Researcher: The target is a DUF1893 domain-containing protein from Bacillota, or possibly one domain of it: MKDLELAKESLIQRDLTIAIAKEDKIIFTSTDKGIKPIYTAVLELKEDLRGASIADRVIGRAAAILCKYAGIRKLYTKLISDEAIKILENGSISFFYDESSPYIKNRDKTDMCPVEKLSQEVESPEELIQKISEFLDRMKQRA

The starting nanobody, numbered sequentially along its chain, is: DVQLVESGGGLVQPGGSLRLSCAASESKFRKRSRAWYRQGPGEQRELVAVINPQGSTMYADSVKGRFTISRDNAKNMVYLLMSNLRPEDTAVYYCNRFNGEPWGQGTQVTVSS

This is the structural model for those sequences.
Amino acid sequence: MKDLELAKESLIQRDLTIAIAKEDKIIFTSTDKGIKPIYTAVLELKEDLRGASIADRVIGRAAAILCKYAGIRKLYTKLISDEAIKILENGSISFFYDESSPYIKNRDKTDMCPVEKLSQEVESPEELIQKISEFLDRMKQRA
Amino acid sequence: DVQLVESGGGLVQPGGSLRLSCAASESKFRKRSRAWYRQGPGEQRELVAVINPQGSTMYADSVKGRFTISRDNAKNMVYLLMSNLRPEDTAVYYCNRFNGEPWGQGTQVTVSS
């Protein structure tokens, strides 16, 4: 409870896209959009995420899979997709949200978010991590 | 249009019980997590309990085992059943979305030792 409140209050008060708390301390924050923040946290923090609480502005299928893989215990989000709910329900993560949507849309709200589409192709967190790595590498090369 | 009206507070002896009610008028009630908060004299507002649309709950350690949050989607109501009340439960209780929305007037619970 305490860690989730800390993460949620940090997310809102500091206008973050993600905040992660454990043992009464914030251990990760970002203002970057998309999948990169949670992906980065999973790879860099590893077992330090086990039992942590996360607050994130938007949770889609990919982010939900990563949260389960990392051992997140409690989750708050402003917007969650129906596919993310399917991943999280009946599991060990206690999750709470403001609103749900059938899927996470792109910025223009004209189509599905690219990472949301990508996540539909995979079942395992290891394969998902690989595909996100490839996606982020493509974005970096186009800069 | 996020008007939430709390009721059911009152004066109760230690060990007693109360049921708080929260009427929600918004059309998205079934799609949102709902929470009870409280603020004691000179204290900051704290989360007491939260419930998601699937019925999963989380409680503050100080109330776990004594308080029960529930929802009635047909009536757009959220409840907090408080049992085995203690003087430290004395506070104004607020019903809210779990995202820190504007606050209503709340309902006073006083546990007199």

Modeller: All structures and binding effects discussed here are predicted, and none is measured.

Researcher: The first round is R32→Y in the binder's CDR1. The arginine lies against target D98 and E99 and forms a salt bridge with E99. How does tyrosine fare?

Modeller: It is predicted to destabilize the complex. Tyrosine covers the same acidic residues but cannot pair charges with them, which probably explains the setback. Other contacts shift too: binder N99 gains hydrogen bonds to target K8 and Y76, while binder F98 loses its backbone bond to K8. The starting design remains the current lead.

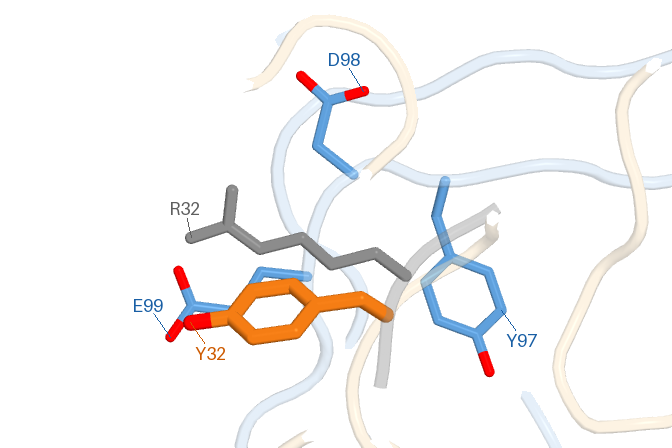
R32→Y beside target Y97, D98 and E99, with the old side chain gray, the new one orange and target residues blue. Here and below, any dashes link polar atoms that lie close in one sampled model; the discussion ignores those that don't recur across predictions.

Researcher: What about N52→W in CDR2? The asparagine hydrogen-bonds to the backbone of target F95 and rests on F96.

Modeller: The modelled interface deteriorates. The nanobody adopts a different pose, with tryptophan against target L43 and K46 and bonding to the backbone of V42 and L43. The original site probably suits a small polar group and lacks room for the large ring.

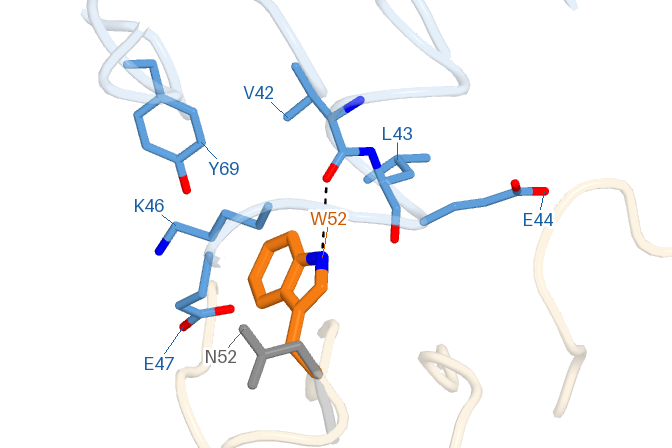
N52→W near target V42, L43, K46 and Y69, with the old binder laid onto the new pose.

Researcher: This round combines K31→R in CDR1 with S56→V in CDR2. The lysine only grazes target residues Y97 to S100, and the serine grazes F96.

Modeller: Together they are predicted to be advantageous, and the variant becomes the current lead. R31 is still loosely engaged, but V56 packs against target S94 and F96, and binder Q54 now reaches I85. Added nonpolar contact on the target's strand is a plausible reason, though this round cannot separate the replacements.

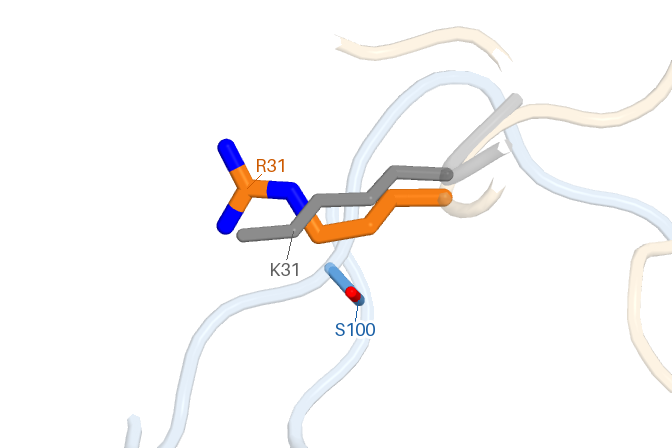
K31→R beside target S100.

Researcher: How does R32→Y behave in this background, where the arginine touches target D98 and pairs with E99?

Modeller: It is predicted to be damaging. Tyrosine retains the D98 contact, but both its position and binder K28 lose their salt bridges to E99. The agreement between backgrounds suggests that this acidic patch favors a positive charge.

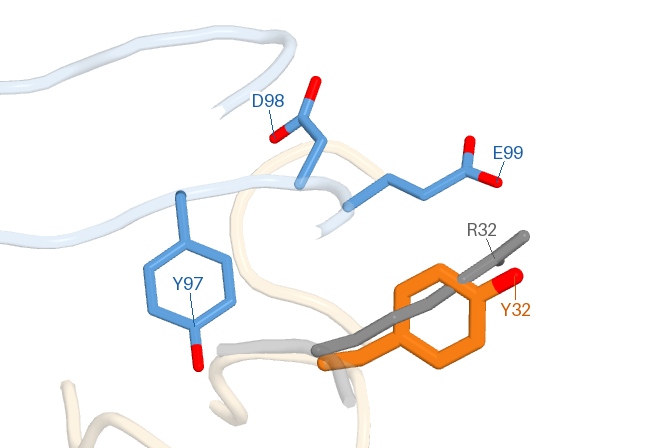
R32→Y alongside target Y97, D98 and E99.

Researcher: And V50→T in CDR2, where valine sits against target F96?

Modeller: The prediction is a less stable complex. Threonine has nearly the same shape and still touches F96, but swaps a methyl group for a hydroxyl. Placing that polar group beside an aromatic ring probably costs hydration without enough in return.

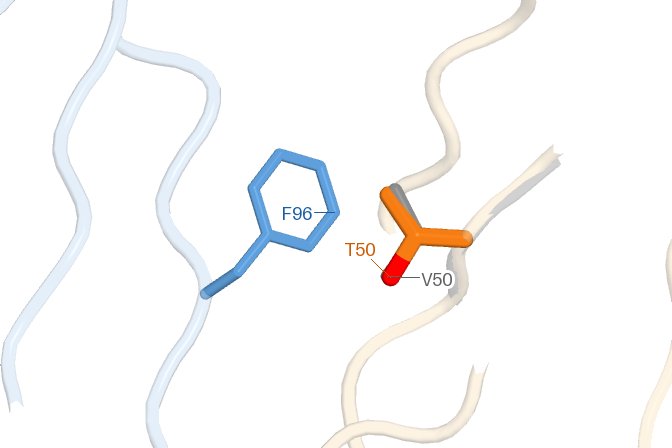
V50→T next to target F96.

Researcher: Consider Q54→V, also in CDR2. Glutamine contacts target I85, F95 and Y97, and hydrogen-bonds to Y97.

Modeller: The modelled interface improves, so this is now the current lead. Valine itself only brushes those residues and E89. The gains appear in CDR1: binder R31 forms a salt bridge with target D82 and a backbone-to-backbone hydrogen bond with S100, while K28 settles against E99. The shorter side chain may let the nanobody seat differently, but its own contacts do not explain the benefit.

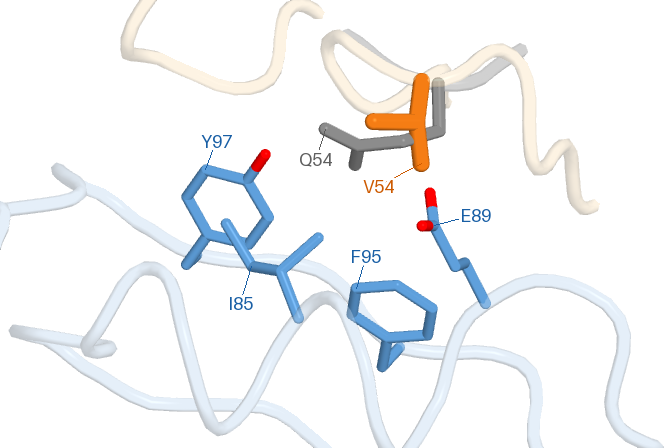
Q54→V among target I85, E89, F95 and Y97.

Researcher: What happens with R31→G? The binder's arginine now pairs with target D82, and both packs against and hydrogen-bonds to S100.

Modeller: That replacement is predicted to destabilize the complex. Glycine barely meets the target, and neighbouring K28 and R32 lose their packing on target E99. The arginine seems to anchor CDR1, and glycine's flexibility may loosen the loop further.

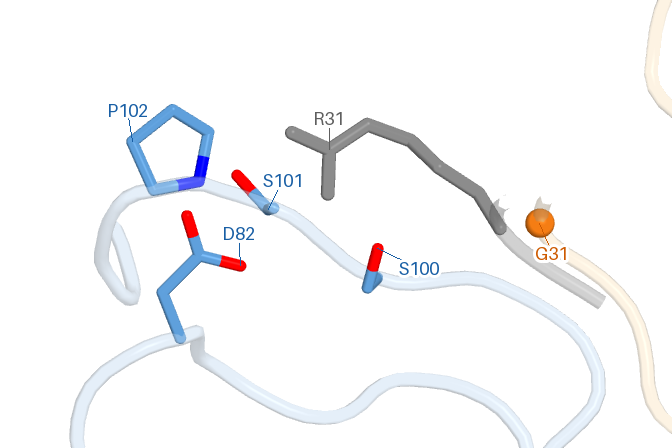
R31→G near target D82, S100, S101 and P102.

Researcher: Take K28→S with V56→S. The CDR1 lysine lies on target E99 and forms a salt bridge with it, while the valine covers S94, F95 and F96.

Modeller: The modelled interface deteriorates sharply. S28 has no lasting contact and S56 only skims the strand, although binder V54 gains packing on target F95. Losing both a charge pair and a nonpolar contact probably accounts for it, but the share of each is unknown.

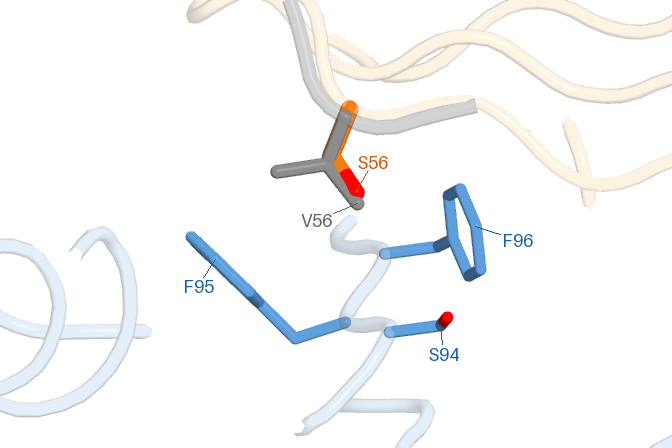
V56→S opposite target S94, F95 and F96.

Researcher: In CDR3, what does F98→Y do? The phenylalanine nestles among target L4, K8, Y76 and F96, with a backbone hydrogen bond to K8.

Modeller: It is predicted to stabilize the complex and is carried into the current lead. Tyrosine keeps the K8, Y76 and F96 contacts, trades packing on L4 for E5, and hydrogen-bonds to E5. Binder R31 gives up a bond to the backbone of target S100. The likely advantage is a hydroxyl that finds a partner on the helix while the ring stays packed.

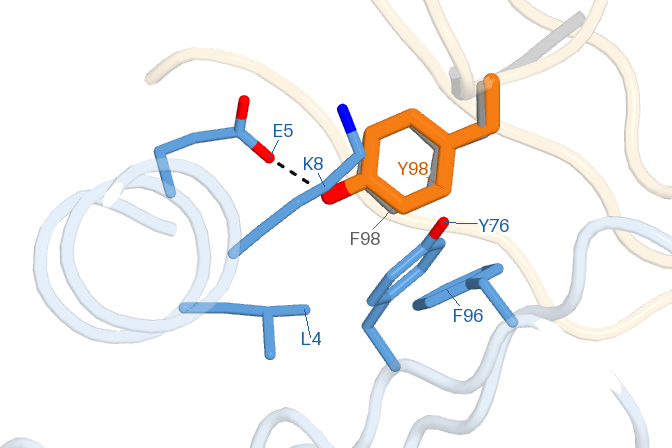
F98→Y among target L4, E5, K8, Y76 and F96.

Researcher: And Y98→W, replacing the tyrosine that bonds to target E5 and lies against K8, Y76 and F96?

Modeller: This is predicted to be severely damaging. Tryptophan packs much as phenylalanine does, without the E5 bond. In CDR1, binder R31 also loses its salt bridge to target D82 and its backbone pairing with S100, and K28 loses packing on E99. The bulkier ring may displace the nanobody enough to disturb these distant contacts.

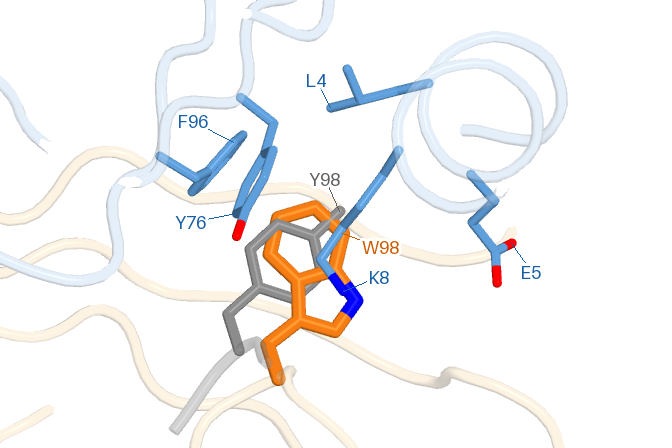
Y98→W among target L4, E5, K8, Y76 and F96.

Researcher: How about V56→L, where the binder's valine spans target S94, F95 and F96?

Modeller: The modelled interface deteriorates. Leucine holds F95 and F96 but lets go of S94. It branches farther from the backbone than valine, so it may fit this strand less snugly despite being nonpolar.

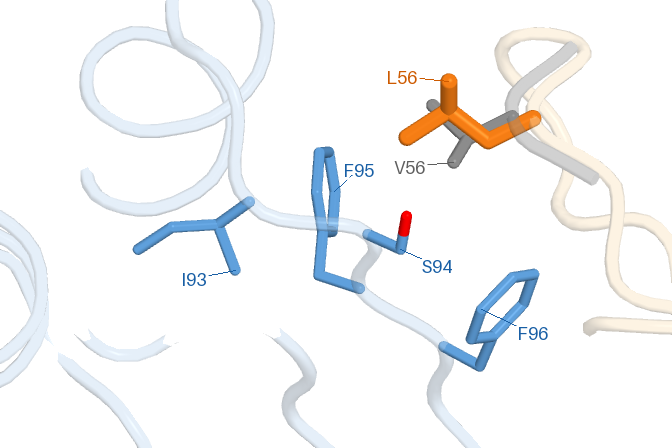
V56→L opposite target I93, S94, F95 and F96.

Researcher: This round is Y59→V in CDR2. The tyrosine scarcely touches target M1.

Modeller: It is predicted to be tolerated, with essentially no change. Valine is just as remote from M1, and binder N99 picks up packing on target D98. The position seems peripheral, and the current lead keeps tyrosine.

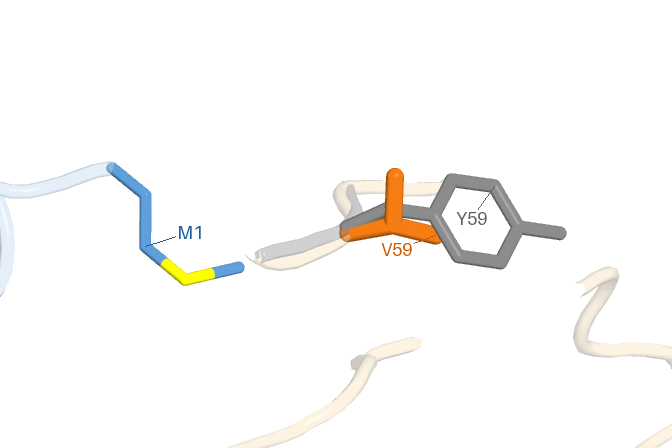
Y59→V near target M1.

Researcher: What about R31→L together with Y98→H? The binder's arginine holds target D82 and S100, and its tyrosine engages E5, K8, Y76 and F96.

Modeller: The pair is predicted to destabilize the complex greatly. No reliable pose emerges, so the new contacts cannot be described. Leucine cannot form a salt bridge, and histidine is shorter and more polar than tyrosine. Either or both could be responsible.

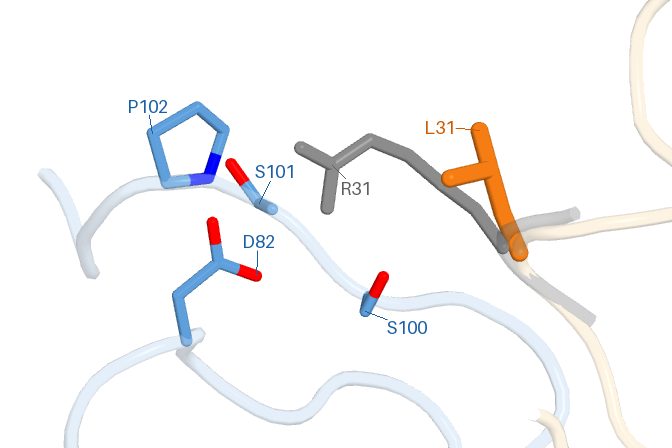
R31→L near target D82, S100, S101 and P102, with the variant laid onto the earlier design's pose.

Researcher: Consider I51→K with Y59→W, both in CDR2. The old side chains make only glancing contact with target F96 and M1, respectively.

Modeller: The combination is predicted to be damaging. Both new residues stay marginal, while binder V54 and N99 gain packing on target F95 and D98, so the contacts do not explain it. This isoleucine usually faces a nanobody's core, where lysine could be disruptive, but neither replacement is tested alone.

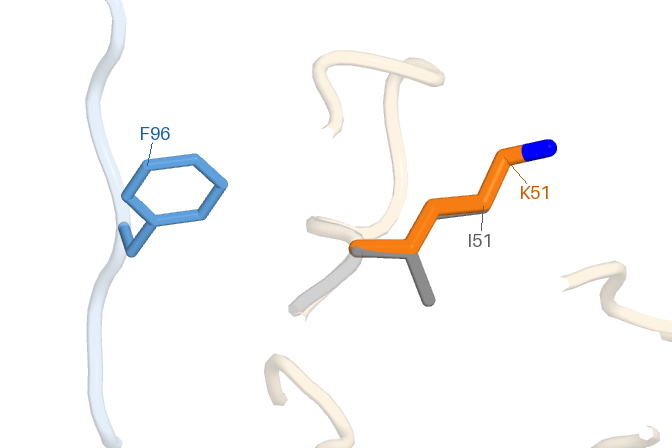
I51→K near target F96.

Researcher: And V56→L combined with Y59→V? The binder's valine covers target S94 to F96, and the tyrosine just brushes M1.

Modeller: The modelled interface deteriorates. Leucine now packs only against F95, and V59 remains at the fringe. Since Y59→V alone is neutral in the predictions and V56→L alone is damaging, leucine is the likely cause.

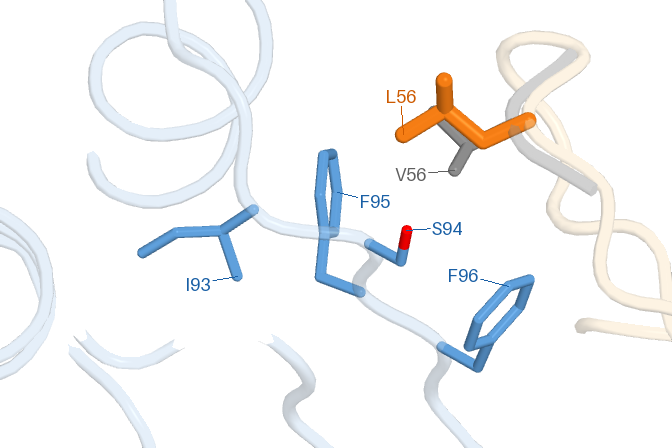
V56→L alongside target I93, S94, F95 and F96.

Researcher: What does V56→I do to that same contact between the binder's valine and target S94, F95 and F96?

Modeller: Predicted stability is about unchanged, and the current lead retains valine. Isoleucine loses packing on F95 but keeps S94 and F96. Like valine, it branches right next to the backbone, which may be why it fits better than leucine.

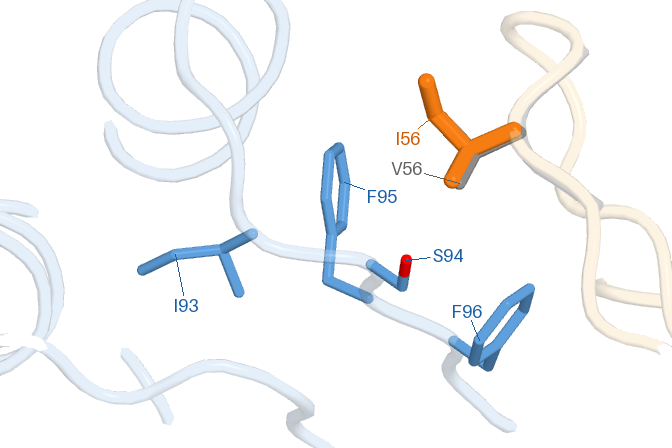
V56→I opposite target I93, S94, F95 and F96.

Researcher: How does Y98→R fare? The binder's tyrosine hydrogen-bonds to target E5 and packs against E5, K8, Y76 and F96.

Modeller: It is predicted to destabilize the complex severely. Arginine forms a salt bridge with E5 and keeps the Y76 contact and the backbone bond to K8. However, it loses F96 and brings its charge close to the positive K8. Repulsion and lost aromatic packing probably outweigh the new charge pair.

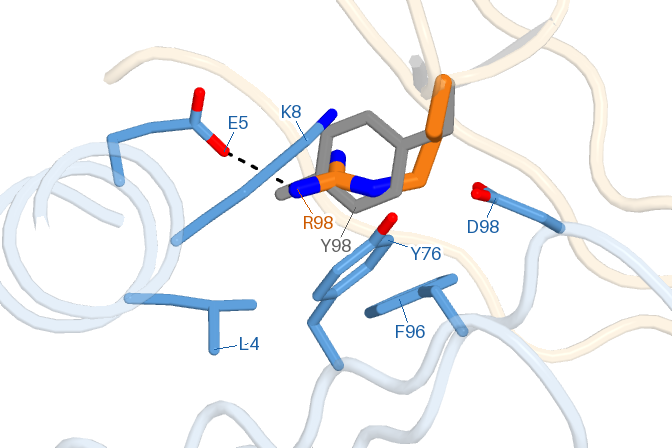
Y98→R among target L4, E5, K8, Y76, F96 and D98.

Researcher: Which design comes out best overall?

Modeller: The one carrying K31→R, Q54→V, S56→V and F98→Y. It is predicted to form a far better complex than the starting nanobody, with a confidently modelled interface: DVQLVESGGGLVQPGGSLRLSCAASESKFRRRSRAWYRQGPGEQRELVAVINPVGVTMYADSVKGRFTISRDNAKNMVYLLMSNLRPEDTAVYYCNRYNGEPWGQGTQVTVSS

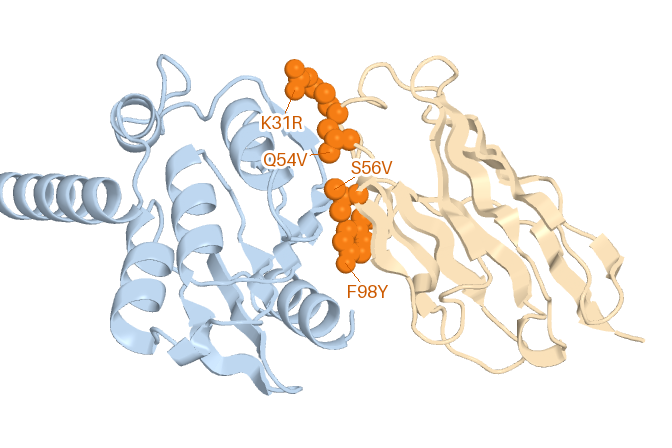
The whole final complex, with the target pale blue, the binder pale orange and side chains that differ from the start as orange spheres.

Researcher: So what does this target want from a binder?

Modeller: The predictions favor positive side chains in CDR1, with K28 and R32 facing target E99, and R31 reaching D82 and S100. Along the target's strand, they favor nonpolar V50 against F96, valine or isoleucine at binder position 56, and a small polar N52 bonding to the F95 backbone. Valine is preferred to glutamine at binder position 54, perhaps indirectly. Binder S33 and P53 against target Y97, and L47 and M58 near M1, also contribute contacts, though they are never varied.

At binder position 98, tyrosine is favored, combining aromatic packing with a hydrogen bond to target E5. The predictions argue against removing CDR1's positive charges, placing a hydroxyl at binder position 50 or leucine at 56, crowding 52 or 98 with tryptophan, and putting a positive charge at 98 beside target K8.